User: The target is a DUF465 domain-containing protein from Microvirga, possibly just one domain of it: MAVHVKYPLGHRVPNADGFYSSDILPLLQNILAELADLDFAHEKNLNRIRQSAADDAEKSAMIVRLRRQHRDMREPFVHELTTLRERIDTIFR

The starting binder is a nanobody, numbered sequentially rather than by an antibody scheme: QVQLQESGGGVVGPGGSLRLACAFSGRSSGLDIRAWFRQTPGEERDFVAAINWSGSLTSYGDFVEGRFTITRDNAKNTVNLQMNFLKPEDTADYYCAAVLWDSSGLADLYWGQGTQVTVSS

Here is the predicted structure of the unmutated complex.
Amino acid sequence: MAVHVKYPLGHRVPNADGFYSSDILPLLQNILAELADLDFAHEKNLNRIRQSAADDAEKSAMIVRLRRQHRDMREPFVHELTTLRERIDTIFR
Amino acid sequence: QVQLQESGGGVVGPGGSLRLACAFSGRSSGLDIRAWFRQTPGEERDFVAAINWSGSLTSYGDFVEGRFTITRDNAKNTVNLQMNFLKPEDTADYYCAAVLWDSSGLADLYWGQGTQVTVSS
């Protein structure tokens, strides 16, 4: 996945009286693409650990760390999705 | 428990058509976004299409070039992807996805298991 344009996580825009409504689709696409990239990379890394020669205790510790890292990297995009719902509700009620 | 199940994949010749469907089961607030992604072996997932809960807002990846149409049927709780003028480059696993907001307003992205589309050259 390549994301060519990223829109800033930012201050909530005015409501749907036409202000900034044209920006919502590119923003949504960017958020979904970033989350997809993170989730795909996470699955690949889990598979690498599962197929490695490490013992079960080492694999478990590696997986715990990987899940924490994945959650932390996802958090700003999940937050932006949460904020985006309010804009969608305002614009398209 | 949220579950997404894709169907309708298959093998088709270049220029052909397929219609993918995604059935959703689980708790729904009624305000969600449904999407399709695709993945070719060794590559990252590509955004294909998204649609909001009313169907009034849709978006497509650039490579779609007007060939695909996303629609939803909220009575059946399904989302569909009509794929026309298929090219060998469209060969991929296609994944249904949903953005759901829980009762506290927190969002997350959920994935189906995928359905294979093969466009033979």

Where does it sit?

Reply: It lies against a largely helical surface. The target's Leu28, Leu32, Leu35, Leu81 and Phe92 offer hydrophobic contacts, with polar residues such as Gln29, Asp39, Arg74 and Arg85 nearby. The nanobody uses its three CDR loops and part of its framework. All structures and binding effects here come from computer modelling, not measurement.

User: Does changing isoleucine 33 to tryptophan and valine 99 to tyrosine cost any binding?

Reply: Yes, predicted binding drops. Ile33 in CDR1 rests against the target's Leu28, and Val99 in CDR3 against its Leu81. With the aromatics, no reliable binding arrangement emerges. They may be too bulky, though either could be responsible.

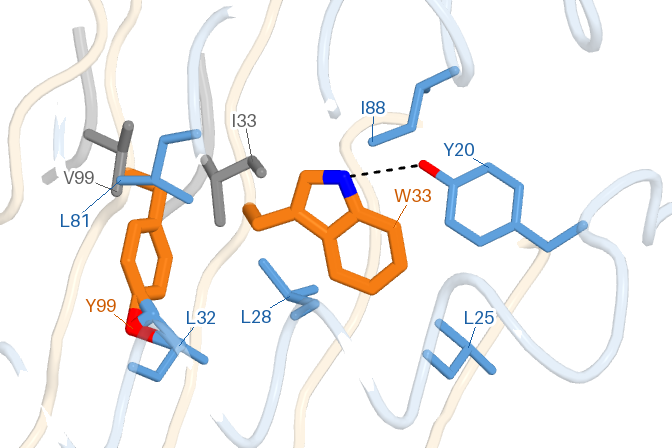
Isoleucine 33 to tryptophan and valine 99 to tyrosine near Leu28 and Leu81, with old side chains gray, new ones orange and target residues blue. Only one of the repeated predictions is pictured each time, with dashes for its possible hydrogen bonds; a bond that most other predictions lack is treated as absent in the text.

User: With aspartate 102 to serine and alanine 107 to proline, both in CDR3, is the binder less sticky?

Reply: Yes, it is predicted to be less sticky. Asp102 only grazes the target's Arg85, while Ala107 touches the target's Leu81 and hydrogen-bonds to its Thr82 through the backbone. The variant's placement is uncertain. Proline could distort that backbone, but the lost charge may matter too.

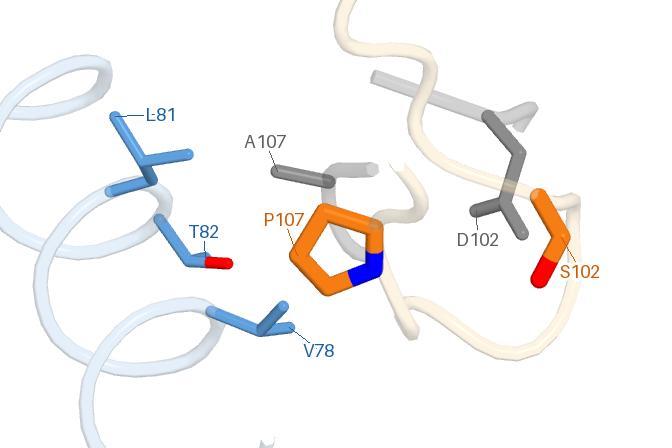
Alanine 107 to proline and aspartate 102 to serine, with the target's Val78, Leu81 and Thr82.

User: Which binds more tightly, the current lead or a design with only alanine 107 to valine?

Reply: The current lead, by prediction. Valine's new contacts cannot be trusted, but its branched side chain may crowd the spot where alanine meets the target's Leu81 and Thr82.

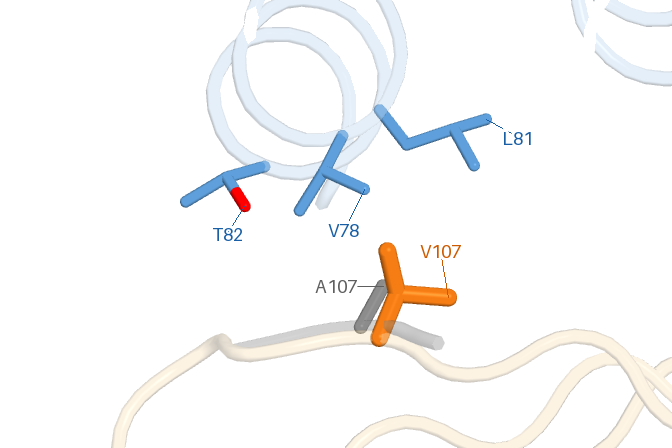
Alanine 107 to valine beside the target's Val78, Leu81 and Thr82.

User: Is there a cost to serine 59 to lysine, in CDR2?

Reply: Yes, computed binding falls. Ser59 lightly brushes the target's Leu25 and Gln29, and the lysine design has no dependable fit. A charge may be unwelcome beside that leucine.

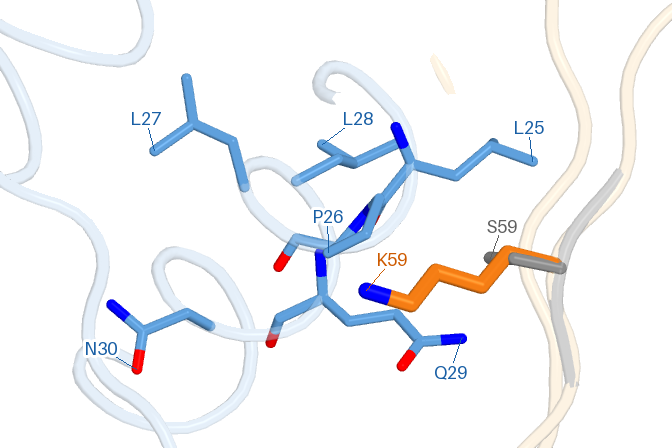
Serine 59 to lysine, overlaid on the earlier design's pose, near the target's Leu25, Leu28 and Gln29.

User: Does alanine 107 to serine make the binder less sticky?

Reply: Yes, in the prediction, and its position on the target becomes unclear. Serine adds only a hydroxyl, which may sit poorly against the target's Leu81. Taken with valine, this suggests the position wants something both small and nonpolar.

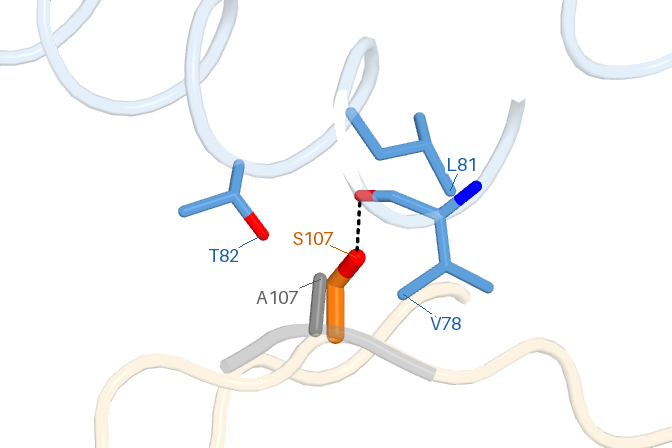
Alanine 107 to serine beside the target's Val78, Leu81 and Thr82.

User: Compare isoleucine 33 to valine plus leucine 57 to phenylalanine with the current lead. Which holds tighter?

Reply: The current lead is expected to. Ile33 meets the target's Leu28, and Leu57 in CDR2 meets its Phe92. Both replacements stay hydrophobic, yet no convincing complex forms. Shape may matter here, though the two effects cannot be separated.

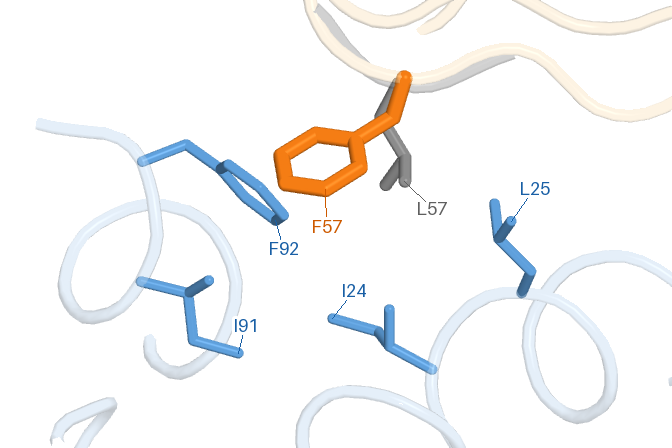
Leucine 57 to phenylalanine, overlaid on the earlier design's pose, near the target's Leu25 and Phe92.

User: Do serine 56 to asparagine and serine 59 to isoleucine, both in CDR2, cost anything?

Reply: No, predicted binding improves, and this design becomes the current lead. Both serines make only glancing contact. Asn56 now lies against the target's Phe92 and hydrogen-bonds to its backbone, while Ile59 nestles against the target's Leu25, Leu28 and Gln29. Isoleucine plausibly suits those leucines better than serine or lysine, but either mutation could supply the gain.

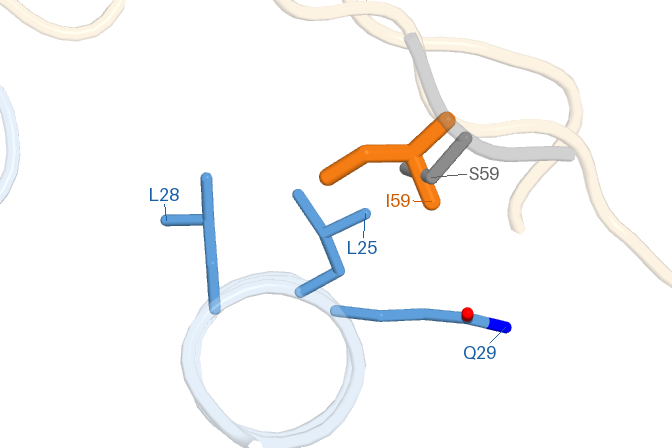
Serine 59 to isoleucine with the target's Leu25, Leu28 and Gln29.

User: Is the binder less sticky with asparagine 56 to phenylalanine and valine 99 to phenylalanine?

Reply: Yes, it is modelled as far less sticky, with no trustworthy placement. Phenylalanine's side chain cannot make Asn56's hydrogen bond to the target's Phe92, and it is much larger than Val99 beside the target's Leu81. Crowding at either position is possible.

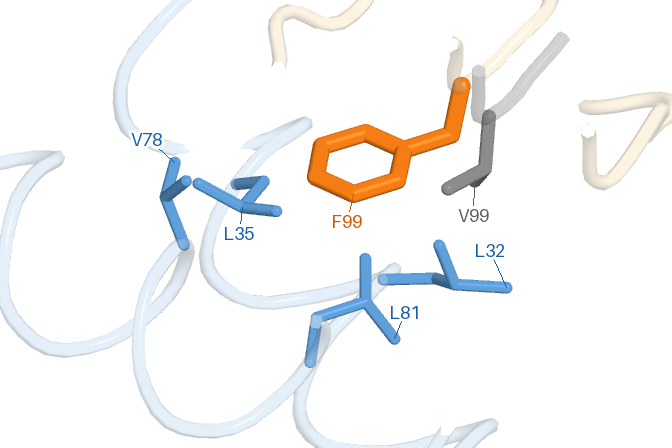
Valine 99 to phenylalanine among the target's Leu32, Leu35, Val78 and Leu81.

User: Which binds better, the current lead or glycine 105 to arginine with aspartate 108 to serine, in CDR3?

Reply: The current lead, by a wide predicted margin. Gly105 skims the target's Thr82, and Asp108 forms a salt bridge with its Arg74. The variant's contacts are unresolved, but it removes that negative charge and adds a positive one, probably a poor trade near target arginines.

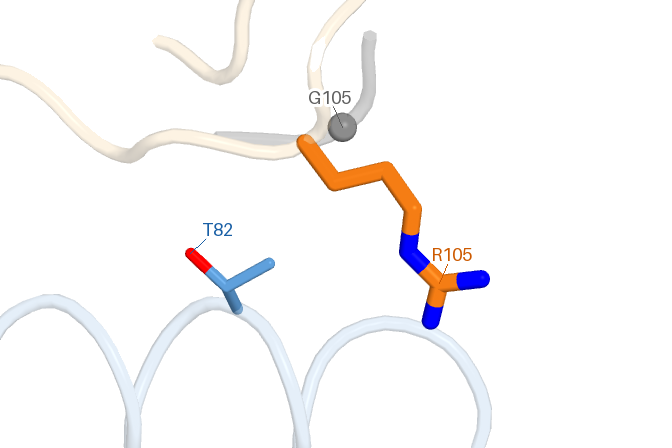
Glycine 105 to arginine near the target's Thr82.

User: Does leucine 57 to tyrosine cost binding?

Reply: Yes, the computed loss is large. In the current lead, Leu57 touches the target's Leu25 and Phe92. The tyrosine design has no clear fit, suggesting that a rigid ring with a hydroxyl is awkward in this hydrophobic space.

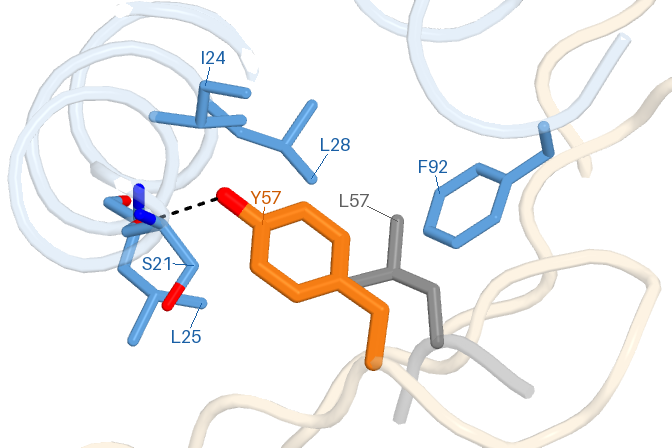
Leucine 57 to tyrosine near the target's Leu25, Leu28 and Phe92.

User: Do aspartate 108 to glutamate and leucine 109 to arginine make it less sticky?

Reply: Yes, much less in the prediction, and the arrangement is uncertain. Glutamate keeps the charge that pairs with the target's Arg74 but lengthens its reach. Arginine puts a charge where Leu109 of CDR3 leans on the target's Leu35. Either could be disruptive.

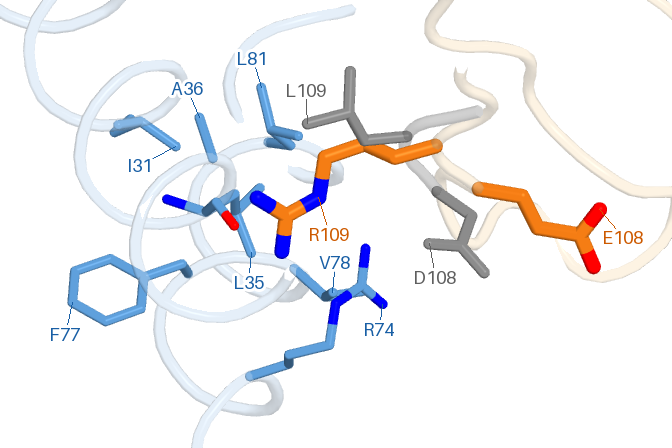
Leucine 109 to arginine and aspartate 108 to glutamate, overlaid on the earlier design's pose, near the target's Leu35 and Arg74.

User: How does aspartate 108 to threonine alone compare with the current lead?

Reply: The current lead is predicted to bind far more tightly. The variant cannot be placed reliably, and neutral threonine cannot form the salt bridge to the target's Arg74. This single mutation suggests that the pairing matters.

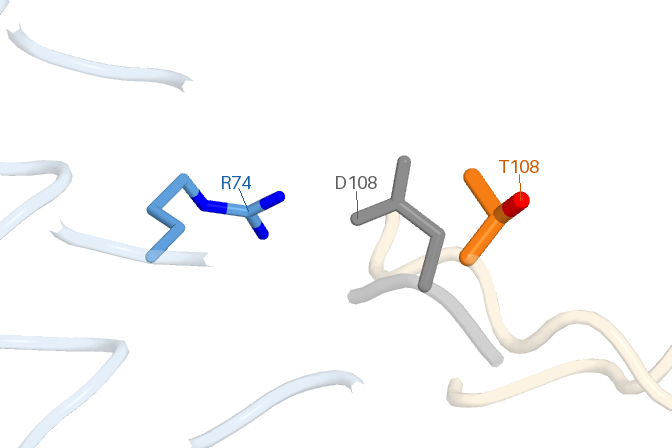
Aspartate 108 to threonine, overlaid on the earlier design's pose, with the target's Arg74.

User: Does threonine 58 to isoleucine, in CDR2, cost anything?

Reply: No, predicted binding rises sharply, making this the current lead. Its own contacts do not explain that, since both residues just graze the target's Leu25. The neighbouring Leu57 gains contact with the target's Leu28, so the mutation may help by repositioning the loop.

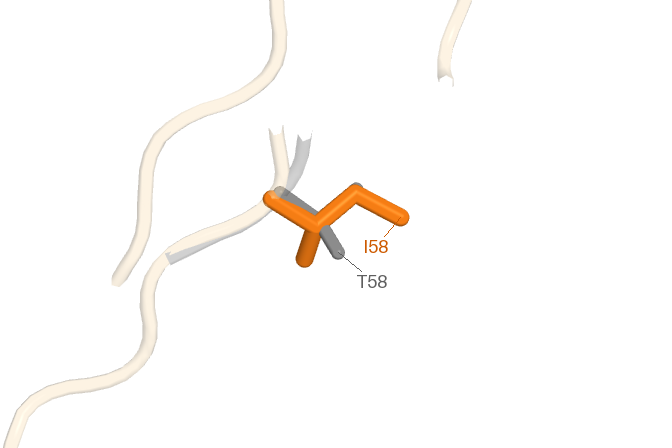
Threonine 58 to isoleucine, with no target residue close enough to be drawn.

User: With serine 29 to phenylalanine in CDR1 and asparagine 56 to alanine, is it less sticky?

Reply: No, it is predicted to be stickier, and both mutations join the current lead. Ser29 has no steady contact, while Phe29 brushes the target's Arg85. Ala56 still touches the target's Phe92 but gives up the hydrogen bond to its backbone, and the binder's Asn52 now makes one. Meanwhile, the binder's Leu31 loses contact with the target's Arg85, and its Trp101 with the target's Ile88. Neither mutation can be credited alone, but Asn56's bond appears dispensable.

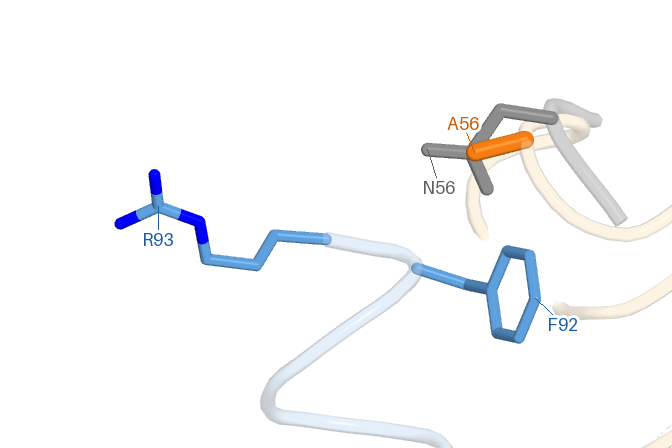
Asparagine 56 to alanine beside the target's Phe92 and Arg93.

User: Which binds tighter, the current lead or leucine 57 to isoleucine with isoleucine 59 to glycine?

Reply: The current lead, by a large computed margin. Leu57 now reaches the target's Leu25, Leu28, Ile88 and Phe92, whereas Ile57 only skims Phe92. Gly59 trades isoleucine's contacts for a faint touch on the target's Leu25. The binder's Asn52 and Ile58 gain contact with the target's Phe92 and Leu28 respectively, apparently too little to replace the lost hydrophobic packing.

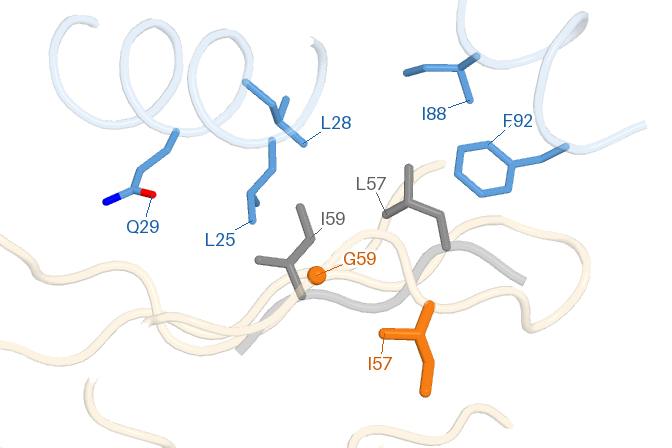
Leucine 57 to isoleucine and isoleucine 59 to glycine, with the target's Leu25, Leu28, Gln29, Ile88 and Phe92.

User: Is binding lost with glycine 30 to glutamate and isoleucine 33 to phenylalanine, in CDR1?

Reply: Yes, a great deal in the prediction. Glu30 loses glycine's slight contact with the target's Arg85, despite their opposite charges. Phe33 touches the target's Leu28 and Ile88, as Ile33 does. Elsewhere, the binder's Gln39 leaves the target's Phe40, its Arg45 loses a salt bridge to the target's Asp37, and its Asn52 loses the bond to Phe92. One or both mutations may shift the whole nanobody.

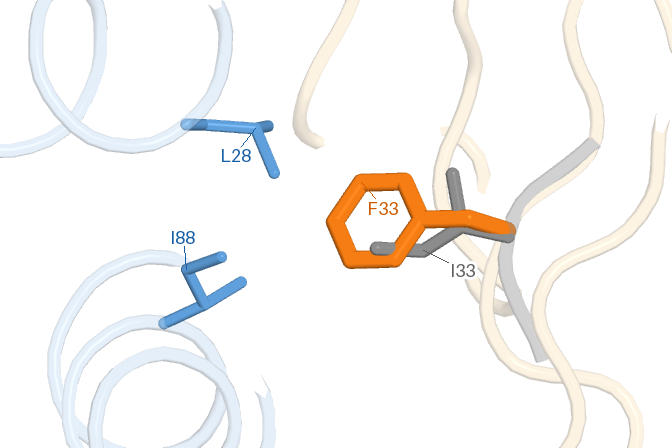
Isoleucine 33 to phenylalanine near the target's Leu28 and Ile88, with the old binder overlaid on the new pose.

User: Does serine 54 to aspartate, in CDR2, make it less sticky?

Reply: Yes, it is expected to be far less sticky. Ser54 hydrogen-bonds to the backbone of the target's Phe92, which Asp54 merely brushes. Asn52's bond there also goes, as do the binder's Leu57 contact with target Leu28 and its Ala107 packing against target Thr82. Serine probably donates to a backbone carbonyl, which a charged aspartate cannot do.

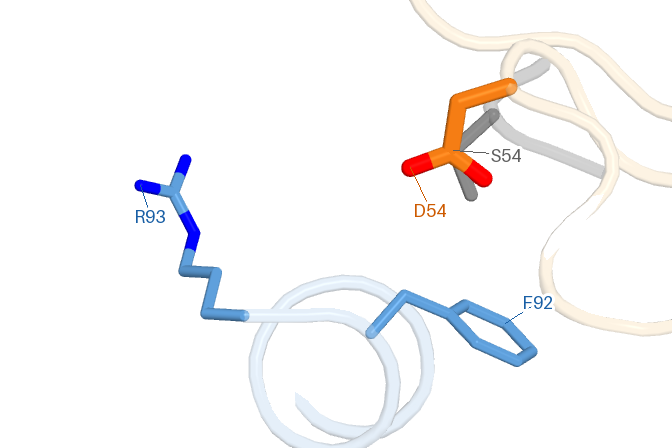
Serine 54 to aspartate beside the target's Phe92 and Arg93.

User: Which design is best overall?

Reply: The one carrying serine 29 to phenylalanine, serine 56 to alanine, threonine 58 to isoleucine and serine 59 to isoleucine. It is predicted to bind far better than the start, with a confidently modelled interface: QVQLQESGGGVVGPGGSLRLACAFSGRSFGLDIRAWFRQTPGEERDFVAAINWSGALIIYGDFVEGRFTITRDNAKNTVNLQMNFLKPEDTADYYCAAVLWDSSGLADLYWGQGTQVTVSS

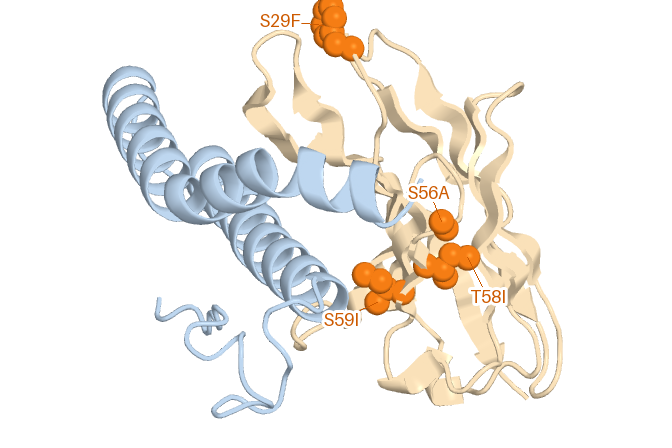
The whole final complex, with the target pale blue, the binder pale orange and side chains that differ from the start as orange spheres.

User: What does this target want from a binder?

Reply: The predictions favor aliphatic side chains at binder positions 33, 57 and 59, covering the target's Leu25, Leu28, Ile88 and Phe92, with isoleucine alongside at 58. Near that phenylalanine, they favor Asn52 and Ser54 for backbone hydrogen bonds, and alanine fits at 56.

In CDR3, they favor a small, nonpolar Ala107 and an acidic Asp108 facing the target's Arg74. The best design also keeps Val99 and Trp101 against the target's Leu81, and Leu109 against its Leu35. Framework residues Phe37, Arg45, Phe47 and Trp111 meet the target's helix from Gln29 to Phe40, though no mutation tests them.

The predictions argue against tyrosine at 57, lysine at 59, aspartate at 54, valine or serine at 107, and removing the charge at 108. Aromatics at 33 and 99 also look unpromising, though that evidence comes only from paired mutations.